# Reading antibody mutations against a bacterial RNA-binding protein

The target is an RNA-binding protein from the Terrabacteria group, possibly a single domain of it: MDKLGKILPQVLRRQPGGGRLLGTQVAVAFRSIIGAEPARLCDEVELRSGTLLVTTSSPALAHQLRLDAETIVERLNGLDLGRRVRALRVRIGRSTVVD

The starting antibody Fv, numbered sequentially along each chain, is: VH: EVQLVESGGGVVQPGRSLRLSCAASGFTFSSYAMHWVRQAPGKGLEWVAVILSDGSNKYYADSVKGRFTISRDNSKSTLYLQMNNLRAEDTAVYYCARDKQKNPNPEVTPPIILDYWGQGTLVTVSS VL: QSVLTQPPSVSAAPGQKVTISCSGSSSNILFHSVSWYQQLPGTAPKLLIYDNNKRPSGIPDRFSGSKSGTSATLGITGLQTGDEADYYCGTNQFLKHILVFGGGTKLTVL

Predicted structure:
Amino acid sequence: MDKLGKILPQVLRRQPGGGRLLGTQVAVAFRSIIGAEPARLCDEVELRSGTLLVTTSSPALAHQLRLDAETIVERLNGLDLGRRVRALRVRIGRSTVVD
Amino acid sequence: EVQLVESGGGVVQPGRSLRLSCAASGFTFSSYAMHWVRQAPGKGLEWVAVILSDGSNKYYADSVKGRFTISRDNSKSTLYLQMNNLRAEDTAVYYCARDKQKNPNPEVTPPIILDYWGQGTLVTVSS
Amino acid sequence: QSVLTQPPSVSAAPGQKVTISCSGSSSNILFHSVSWYQQLPGTAPKLLIYDNNKRPSGIPDRFSGSKSGTSATLGITGLQTGDEADYYCGTNQFLKHILVFGGGTKLTVL
Repeated sequence: MDKLGKILPQVLRRQPGGGRLLGTQVAVAFRSIIGAEPARLCDEVELRSGTLLVTTSSPALAHQLRLDAETIVERLNGLDLGRRVRALRVRIGRSTVVD
Repeated sequence: EVQLVESGGGVVQPGRSLRLSCAASGFTFSSYAMHWVRQAPGKGLEWVAVILSDGSNKYYADSVKGRFTISRDNSKSTLYLQMNNLRAEDTAVYYCARDKQKNPNPEVTPPIILDYWGQGTLVTVSS
Repeated sequence: QSVLTQPPSVSAAPGQKVTISCSGSSSNILFHSVSWYQQLPGTAPKLLIYDNNKRPSGIPDRFSGSKSGTSATLGITGLQTGDEADYYCGTNQFLKHILVFGGGTKLTVL
């Protein structure tokens, strides 16, 4: 049982392709830490080489996440999910029509 | 039936101390975060403090930080507020309240929802 | 100073509807669910609405809640004289175990 007080899919940490599955677990934990409402504004959450990359269309959420990035990383690592997060990066996504 | 009963209020001079108690019954006290909320006469609600279910994670309003200590005894289903160096602006009815969300993990900050309240105990700090 | 702003008072006649607003910011209401508390004269507060729009058991459906952006709204339809009370919104600060309340709204039923 991890520190979330919720049951995470513990079996996913040891599956074939575990790096990708552990990245998915970190993304789930991130969404749980920040809460359901801000999580819905996160279009993508992906762990790449120890950096959690969050894409949101909300400039206000991006600002808030950047202010709290160190706290979020500390909490993620406190959950001992089998993968260390070194940084949180936030990207403001535009509409799917323009890149 | 969930019940919360506060006690320990009274009249004290500035600079003195009081200890409030809240006796809980009708639920598994040790599973819930517990809060103190106060209301000065004729004023609105002011959140004071929370203690998480483990008894070691505690958070305070800036107005009371360093002077008030929240604590709990899960074996007695009792919540406490030690109030030191009391000031006139601490005059209020003090309510004990239960957090609806069970949160044993300080890493997560779910919505704070106070689903049951006591009837309060009056603290008057009068010079 | 409260970061959640409510009108100090509202009034309406029995049978009418009222709304009570709660204005916040990106550090609270925009990203966190809102609860509403009713305080009848001389009594302790009680939970009226949680998670923006959910009612605890025993709260009639003429009480409703909603949230849009940095604002939350409590709606009361079919107003009764027993609804005369103070109403408070409450929410978390982002990522904190800290609850903030609005200043409260006195509802008078005329």

Every structure and outcome here is computed by a structural model, and none has been checked by experiment.

## Heavy S56D, E107Y and T109S

What do heavy S56D in CDR-H2 and E107Y and T109S in CDR-H3 do together?

Result: Predicted affinity is essentially unchanged, so the starting design remains the running best. Heavy Tyr107 lies against target Arg75 and Leu79, as the glutamate does, and also reaches Gly78. Heavy Ser109 gains a hydrogen bond to Arg75, while position 56 makes no lasting contact. Extra contacts need not add up to an advantage.

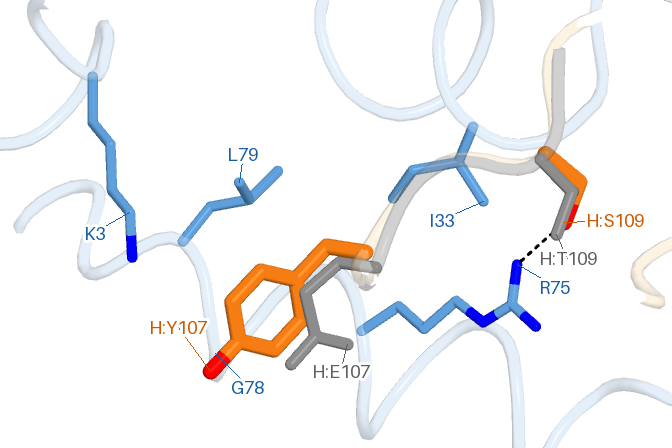
Heavy E107Y and T109S near target Ile33, Arg75, Gly78 and Leu79, with old side chains gray, new ones orange and target residues blue. Each close-up shows one of several predicted models, with close polar atoms joined by dashes; the text follows the consensus of the predictions, so the two can differ.

## Light L30F and F94Y

How does the antibody fare with light L30F in CDR-L1 and F94Y in CDR-L3?

Result: The pair is predicted to impair binding and is dropped. In the running best, light Leu30 only grazes the target, while light Phe94 rests against target Ile34, Gln64 and Asp68. An added hydroxyl may fit poorly there, but the model cannot place this mutant reliably, leaving the cause open.

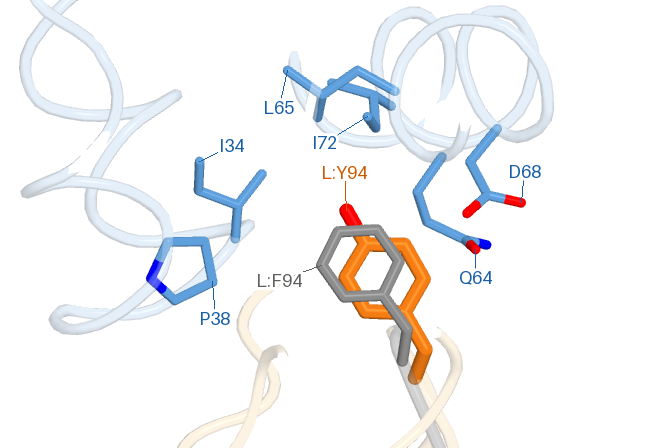
Light F94Y among target Ile34, Pro38, Gln64, Leu65 and Asp68.

## Heavy P104I and E107M, light L30Q

What follows from heavy P104I and E107M in CDR-H3, combined with light L30Q?

Result: Predicted affinity increases, and this mutant becomes the running best. Heavy Met107 keeps the packing against target Arg75 and Leu79 and adds a backbone hydrogen bond to Arg75, while light Phe94 picks up target Leu65. Heavy Ile104 has no stable contact, and light Gln30 remains peripheral. Flexible, nonpolar methionine plausibly suits leucine and the arginine's hydrocarbon stem, though it cannot take sole credit.

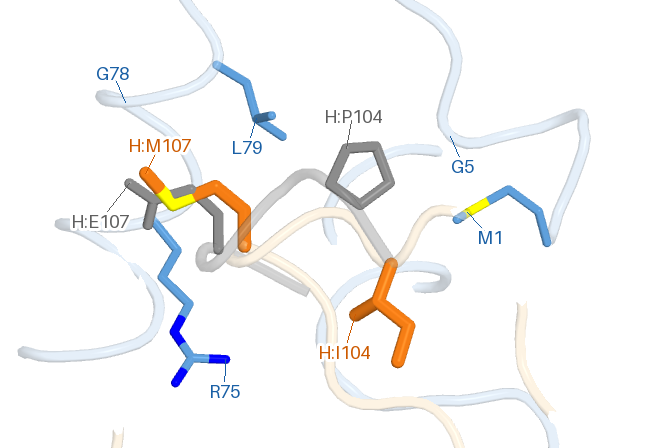
Heavy E107M and P104I with target Met1, Gly5, Arg75, Gly78 and Leu79.

## Light F31R and S33G

What happens when CDR-L1 takes light F31R and S33G?

Result: The mutant is far less likely to bind, by the model, and is discarded. Light Phe31 normally covers target Pro38, Leu41, Ala60 and Leu61, whereas light Ser33 just brushes Glu37. A charged arginine probably suits that hydrophobic patch poorly, and glycine may loosen the loop, but no dependable pose emerges to show either effect.

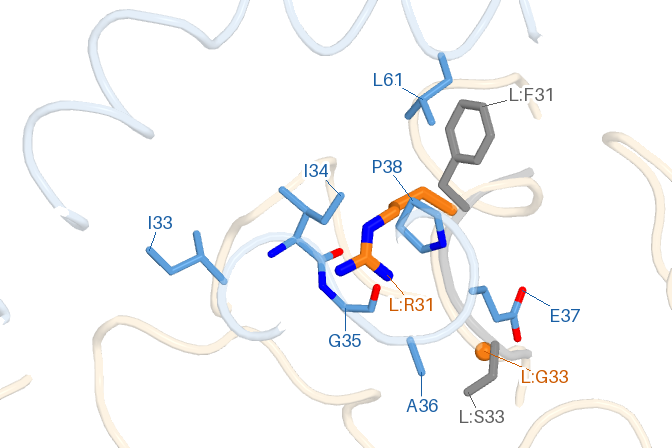
Light F31R and S33G, overlaid on the earlier design's pose, near target Glu37, Pro38 and Leu61.

## Heavy I104L, light S33V and N52E

How do heavy I104L, light S33V and the CDR-L2 mutation light N52E affect binding?

Result: They are expected to reduce affinity and are not kept. Light Asn52 hydrogen-bonds to target Glu37; Glu52 instead sets a negative charge beside it, and the salt bridge from light framework Lys67 to Glu37 disappears. Repulsion is the likely explanation, since light Val33 and heavy Leu104 only skim the target.

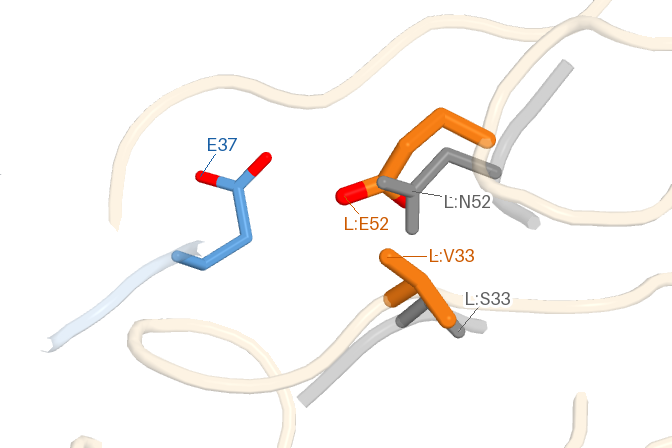
Light N52E and S33V beside target Glu37.

## Heavy S56D

What does heavy S56D do on its own?

Result: Predicted binding holds steady, and the running best stands. Neither serine nor aspartate at this CDR-H2 position engages the target consistently, so the new charge seems to have nothing to act on.

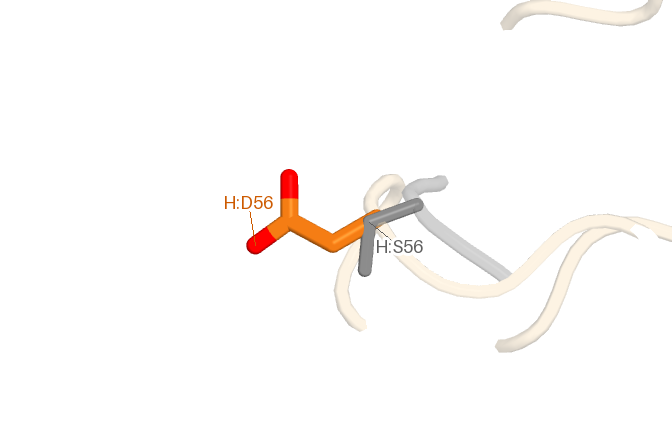
Heavy S56D, with no target residue close enough to draw.

## Light L99F

Does light L99F in CDR-L3 make a difference?

Result: The model expects it neither to help nor to hurt, so leucine stays. Neither side chain keeps contact with the target. Belonging to a CDR does not guarantee a place in the interface.

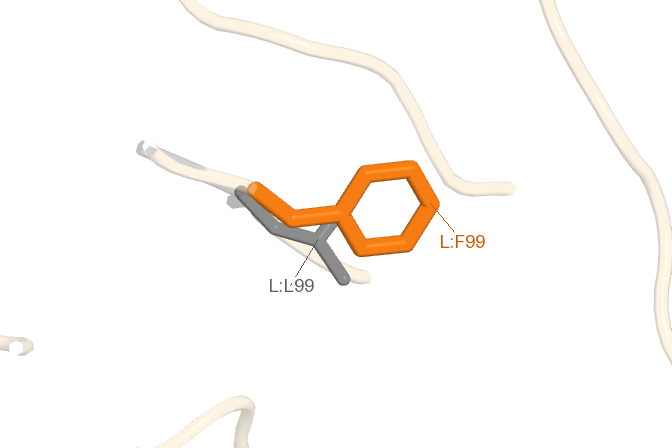
Light L99F, with no target residue within drawing range.

## Heavy M107I, light S26A and F31L

What comes of heavy M107I together with light S26A and F31L in CDR-L1?

Result: Predicted affinity decreases, and the mutant is set aside. Heavy Ile107 touches target Ile33 and Leu79 but gives up both the packing and the hydrogen bond at Arg75. Light Leu31 holds Leu61 and gains Gln64, yet loses Pro38, Leu41 and Ala60. Light Ala26 now meets Ala60, and new hydrogen bonds form elsewhere, apparently without compensating. Side-chain shape seems to matter as well as hydrophobicity.

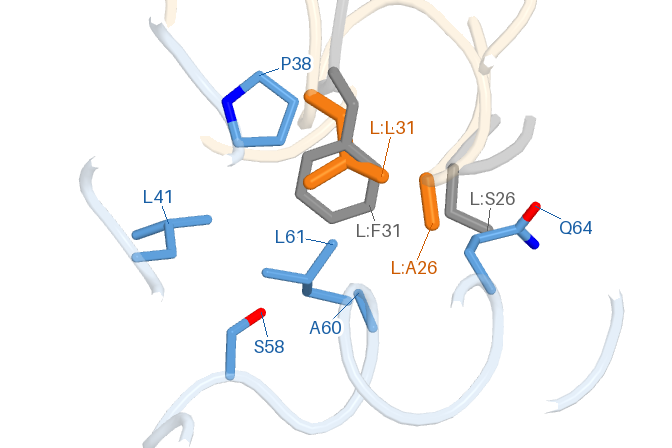
Light F31L and S26A with target Pro38, Leu41, Ala60, Leu61 and Gln64.

## Heavy V108I, light F31Y and F94L

What is the effect of heavy V108I in CDR-H3 with light F31Y and F94L?

Result: The combination is predicted to impair binding severely and is rejected. Heavy Val108 only brushes target Ser32, but both light phenylalanines are well packed, Phe31 around Leu61 and Phe94 around Ile34 and Gln64. Adding a hydroxyl to one ring and removing the other may spoil both fits. With no trustworthy pose, that remains an inference.

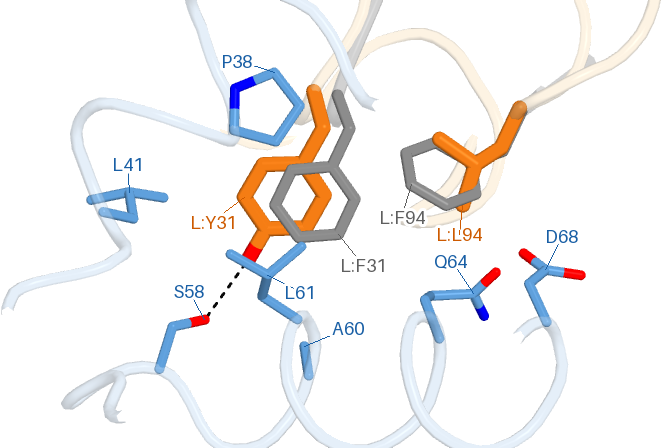
Light F31Y and F94L with target Pro38, Leu41, Ala60, Leu61, Gln64 and Asp68.

## Light H32V

How does the single CDR-L1 mutation light H32V fare?

Result: It is expected to enhance affinity greatly and joins the running best. Histidine and valine alike make only glancing contact with target Glu37. Heavy Met107 gains Gly78, while light Phe94 loses Leu65 and light Leu95 loses Ile34. These shifts do not explain so large a gain; valine may help shape the loop that presents light Phe31.

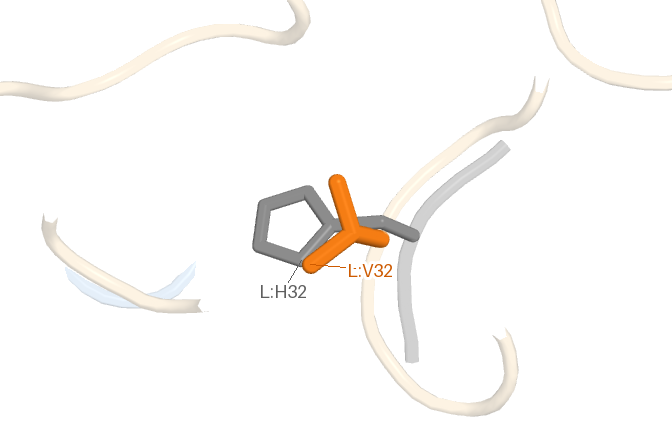
Light H32V, with no target residue near enough to show.

## Light S27T and L95F

What do light S27T in CDR-L1 and L95F in CDR-L3 bring?

Result: Predicted affinity falls sharply, so neither is retained. Light Phe95 preserves the leucine's contacts with target Ile33, Asp68, Thr71 and Ile72 and its backbone hydrogen bond, adding packing against Arg75. Light Thr27 settles against Gln64. However, light Phe31 trades Pro38 and Gln64 for Leu41, and heavy Met107 loses Gly78. The new side chains may nudge their neighbours out of place.

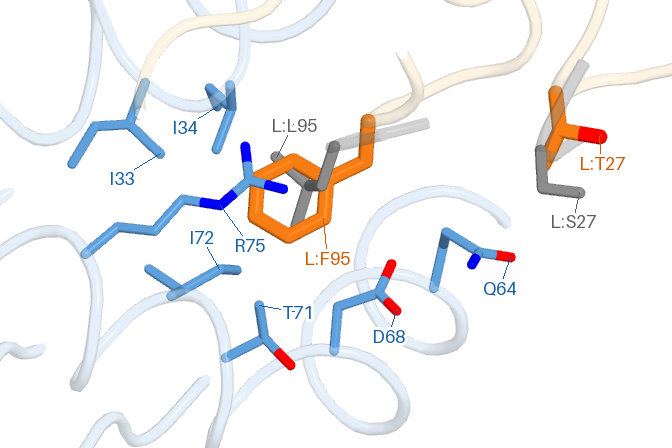
Light L95F and S27T with target Ile33, Gln64, Asp68, Thr71, Ile72 and Arg75.

## Heavy P110D and light F94H

Where does heavy P110D in CDR-H3, paired with light F94H, lead?

Result: The pair is expected to hurt, and the running best is unchanged. Light His94 hydrogen-bonds to target Asp68 and the Ile34 backbone but no longer packs against Gln64 or Asp68. Those bonds may not repay the lost packing. Heavy position 110 stays off the target, although removing its proline could alter CDR-H3, where Met107 loses Gly78.

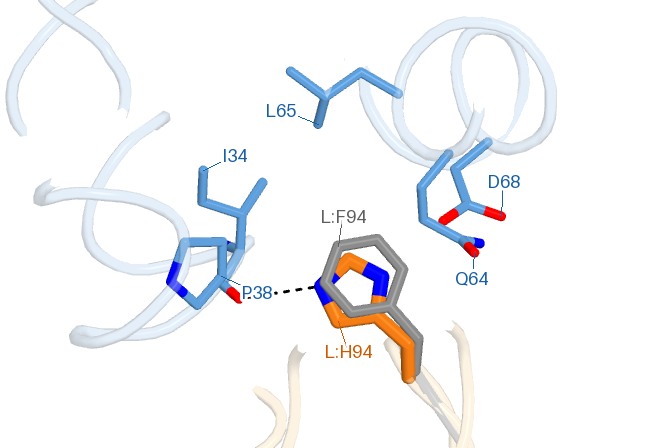
Light F94H among target Ile34, Gln64, Leu65 and Asp68.

## Light S27Y, F31D and L95M

How does the interface respond to light S27Y, F31D and L95M?

Result: By the model, this mutant is much less likely to bind, and it goes no further. Light Asp31 makes only faint contacts where phenylalanine covers target Pro38, Ala60, Leu61 and Gln64, and it brings a negative charge near Glu37. Light Tyr27 packs against Gln64 and light Met95 retains most of the leucine's contacts, but heavy Met107 loses its hydrogen bond to Arg75. Uncovering the hydrophobic patch is a plausible cause.

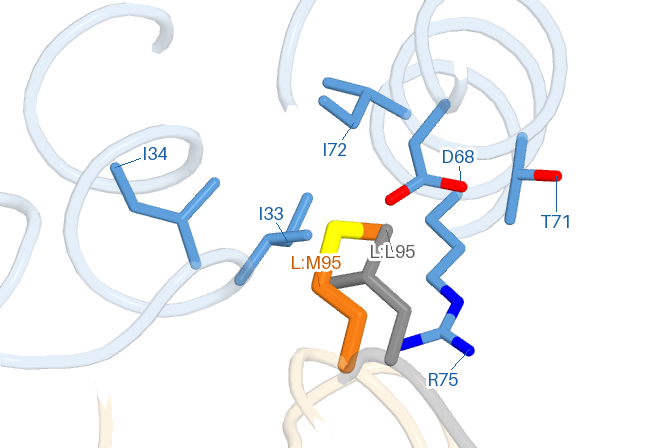
Light L95M with target Ile33, Ile34, Asp68, Thr71, Ile72 and Arg75.

## Heavy N105D and V108F

What changes when CDR-H3 carries heavy N105D and V108F?

Result: The mutations are predicted to improve binding, and both enter the running best. Heavy Val108 only skims target Ser32, Ile33 and Arg75, whereas Phe108 lies against Ser32, Ile33 and Leu79. The larger ring appears to reach a mostly nonpolar surface that valine leaves uncovered. Heavy Asp105 loses the asparagine's faint contact with Leu79, so its contribution is unclear.

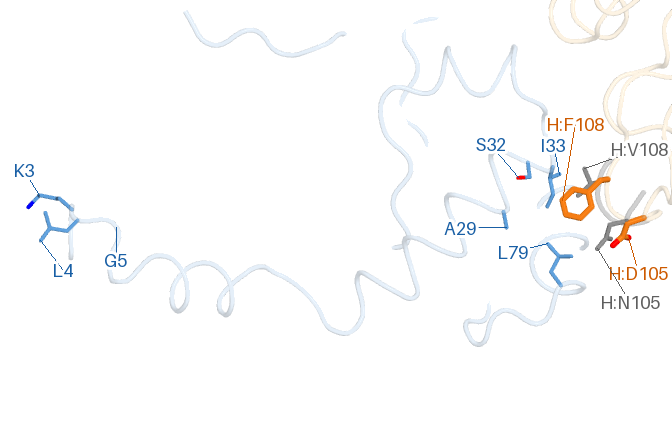
Heavy V108F and N105D near target Ala29, Ser32, Ile33 and Leu79.

## Light S33Y

What does light S33Y do in CDR-L1?

Result: Predicted affinity stays about level, and serine is kept. In the running best, light Ser33 hydrogen-bonds to target Glu37; tyrosine packs against that residue instead. The two interactions appear to be a roughly even trade.

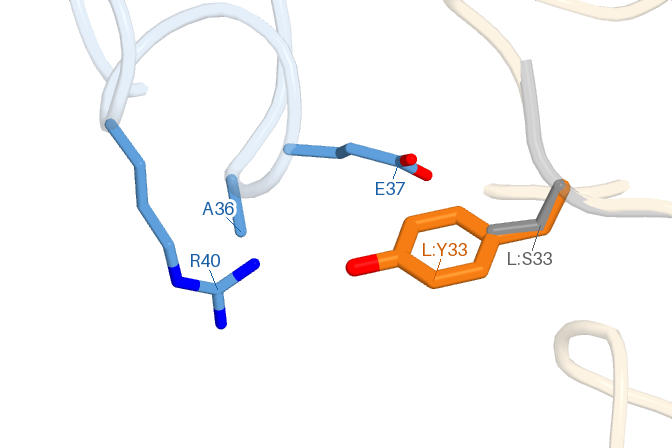
Light S33Y near target Ala36, Glu37 and Arg40, with the old binder overlaid on the new pose.

## Light F31K and L95I

What is the outcome of combining light F31K and L95I?

Result: A large drop in affinity is predicted, and both are discarded. Lysine puts a charge in place of the ring covering target Pro38 and Leu61. Isoleucine branches nearer the backbone than leucine, which may disturb the fit against Ile33, Asp68 and Ile72. The mutant's pose is too uncertain to separate these possibilities.

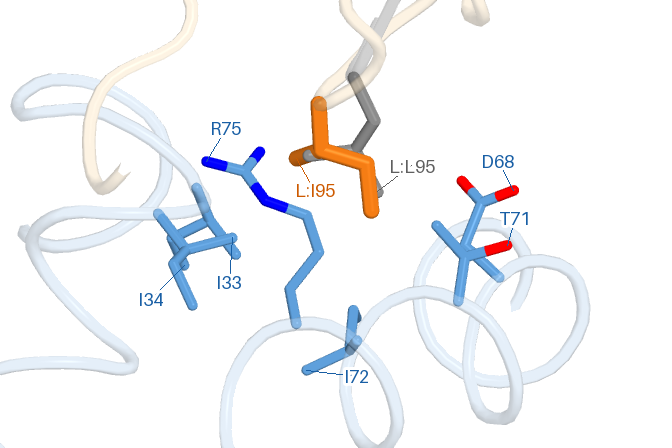
Light L95I with target Ile33, Asp68, Ile72 and Arg75.

## Heavy F108T

What happens with heavy F108T alone?

Result: It is expected to reduce affinity, so phenylalanine stays. Heavy Thr108 merely grazes target Ser32 and Ile33 and no longer reaches Leu79, much like the earlier valine. This single mutation supports the inference that a large nonpolar side chain is useful here.

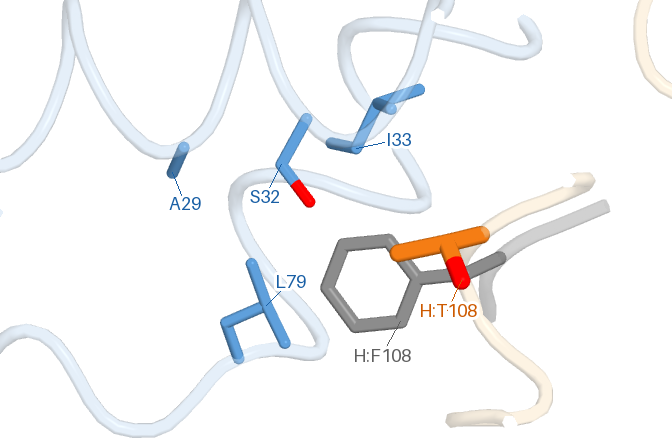
Heavy F108T beside target Ala29, Ser32, Ile33 and Leu79.

## What this target wants from a binder

The best design carries heavy P104I, N105D, E107M and V108F with light L30Q and H32V. It has a confidently modelled interface and far better predicted binding than the start.

Its sequence is: VH: EVQLVESGGGVVQPGRSLRLSCAASGFTFSSYAMHWVRQAPGKGLEWVAVILSDGSNKYYADSVKGRFTISRDNSKSTLYLQMNNLRAEDTAVYYCARDKQKNIDPMFTPPIILDYWGQGTLVTVSS VL: QSVLTQPPSVSAAPGQKVTISCSGSSSNIQFVSVSWYQQLPGTAPKLLIYDNNKRPSGIPDRFSGSKSGTSATLGITGLQTGDEADYYCGTNQFLKHILVFGGGTKLTVL

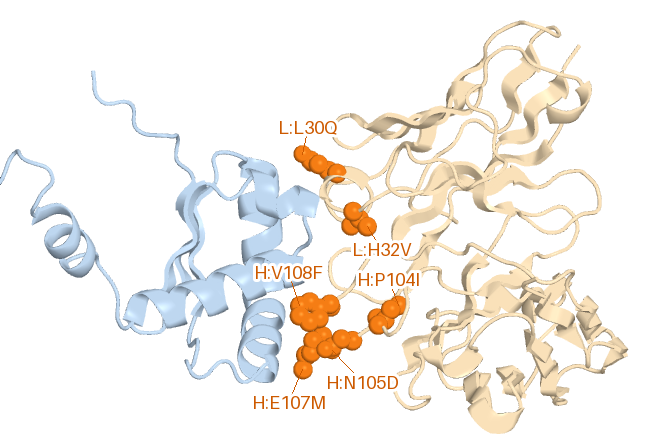
The whole final complex, with the target pale blue, the binder pale orange and side chains that differ from the start as orange spheres.

The predictions favor nonpolar side chains fitted against the target's helices. On the light chain, these are Phe31 over target Pro38, Ala60, Leu61 and Gln64; Phe94 against Ile34, Gln64 and Asp68; and Leu95 against Ile33, Asp68 and Ile72, with a backbone hydrogen bond to Arg75. Every mutant that replaces one of them fares worse, though each also carries other mutations. On the heavy chain, the model favors flexible Met107 along target Arg75, Gly78 and Leu79, and bulky Phe108 over Ser32, Ile33 and Leu79.

Target Glu37 is best served, in these predictions, by hydrogen-bond donors and positive charge: light Ser33, Asn52 and Lys67, with tyrosine tolerated at 33. Valine is strongly preferred to histidine at light 32, for reasons the contacts leave unexplained.

The predictions argue against charge at light 31, an acidic residue facing target Glu37 and a small side chain at heavy 108. The substitutions tried away from the interface at heavy 56 and light 99 offer no predicted gain.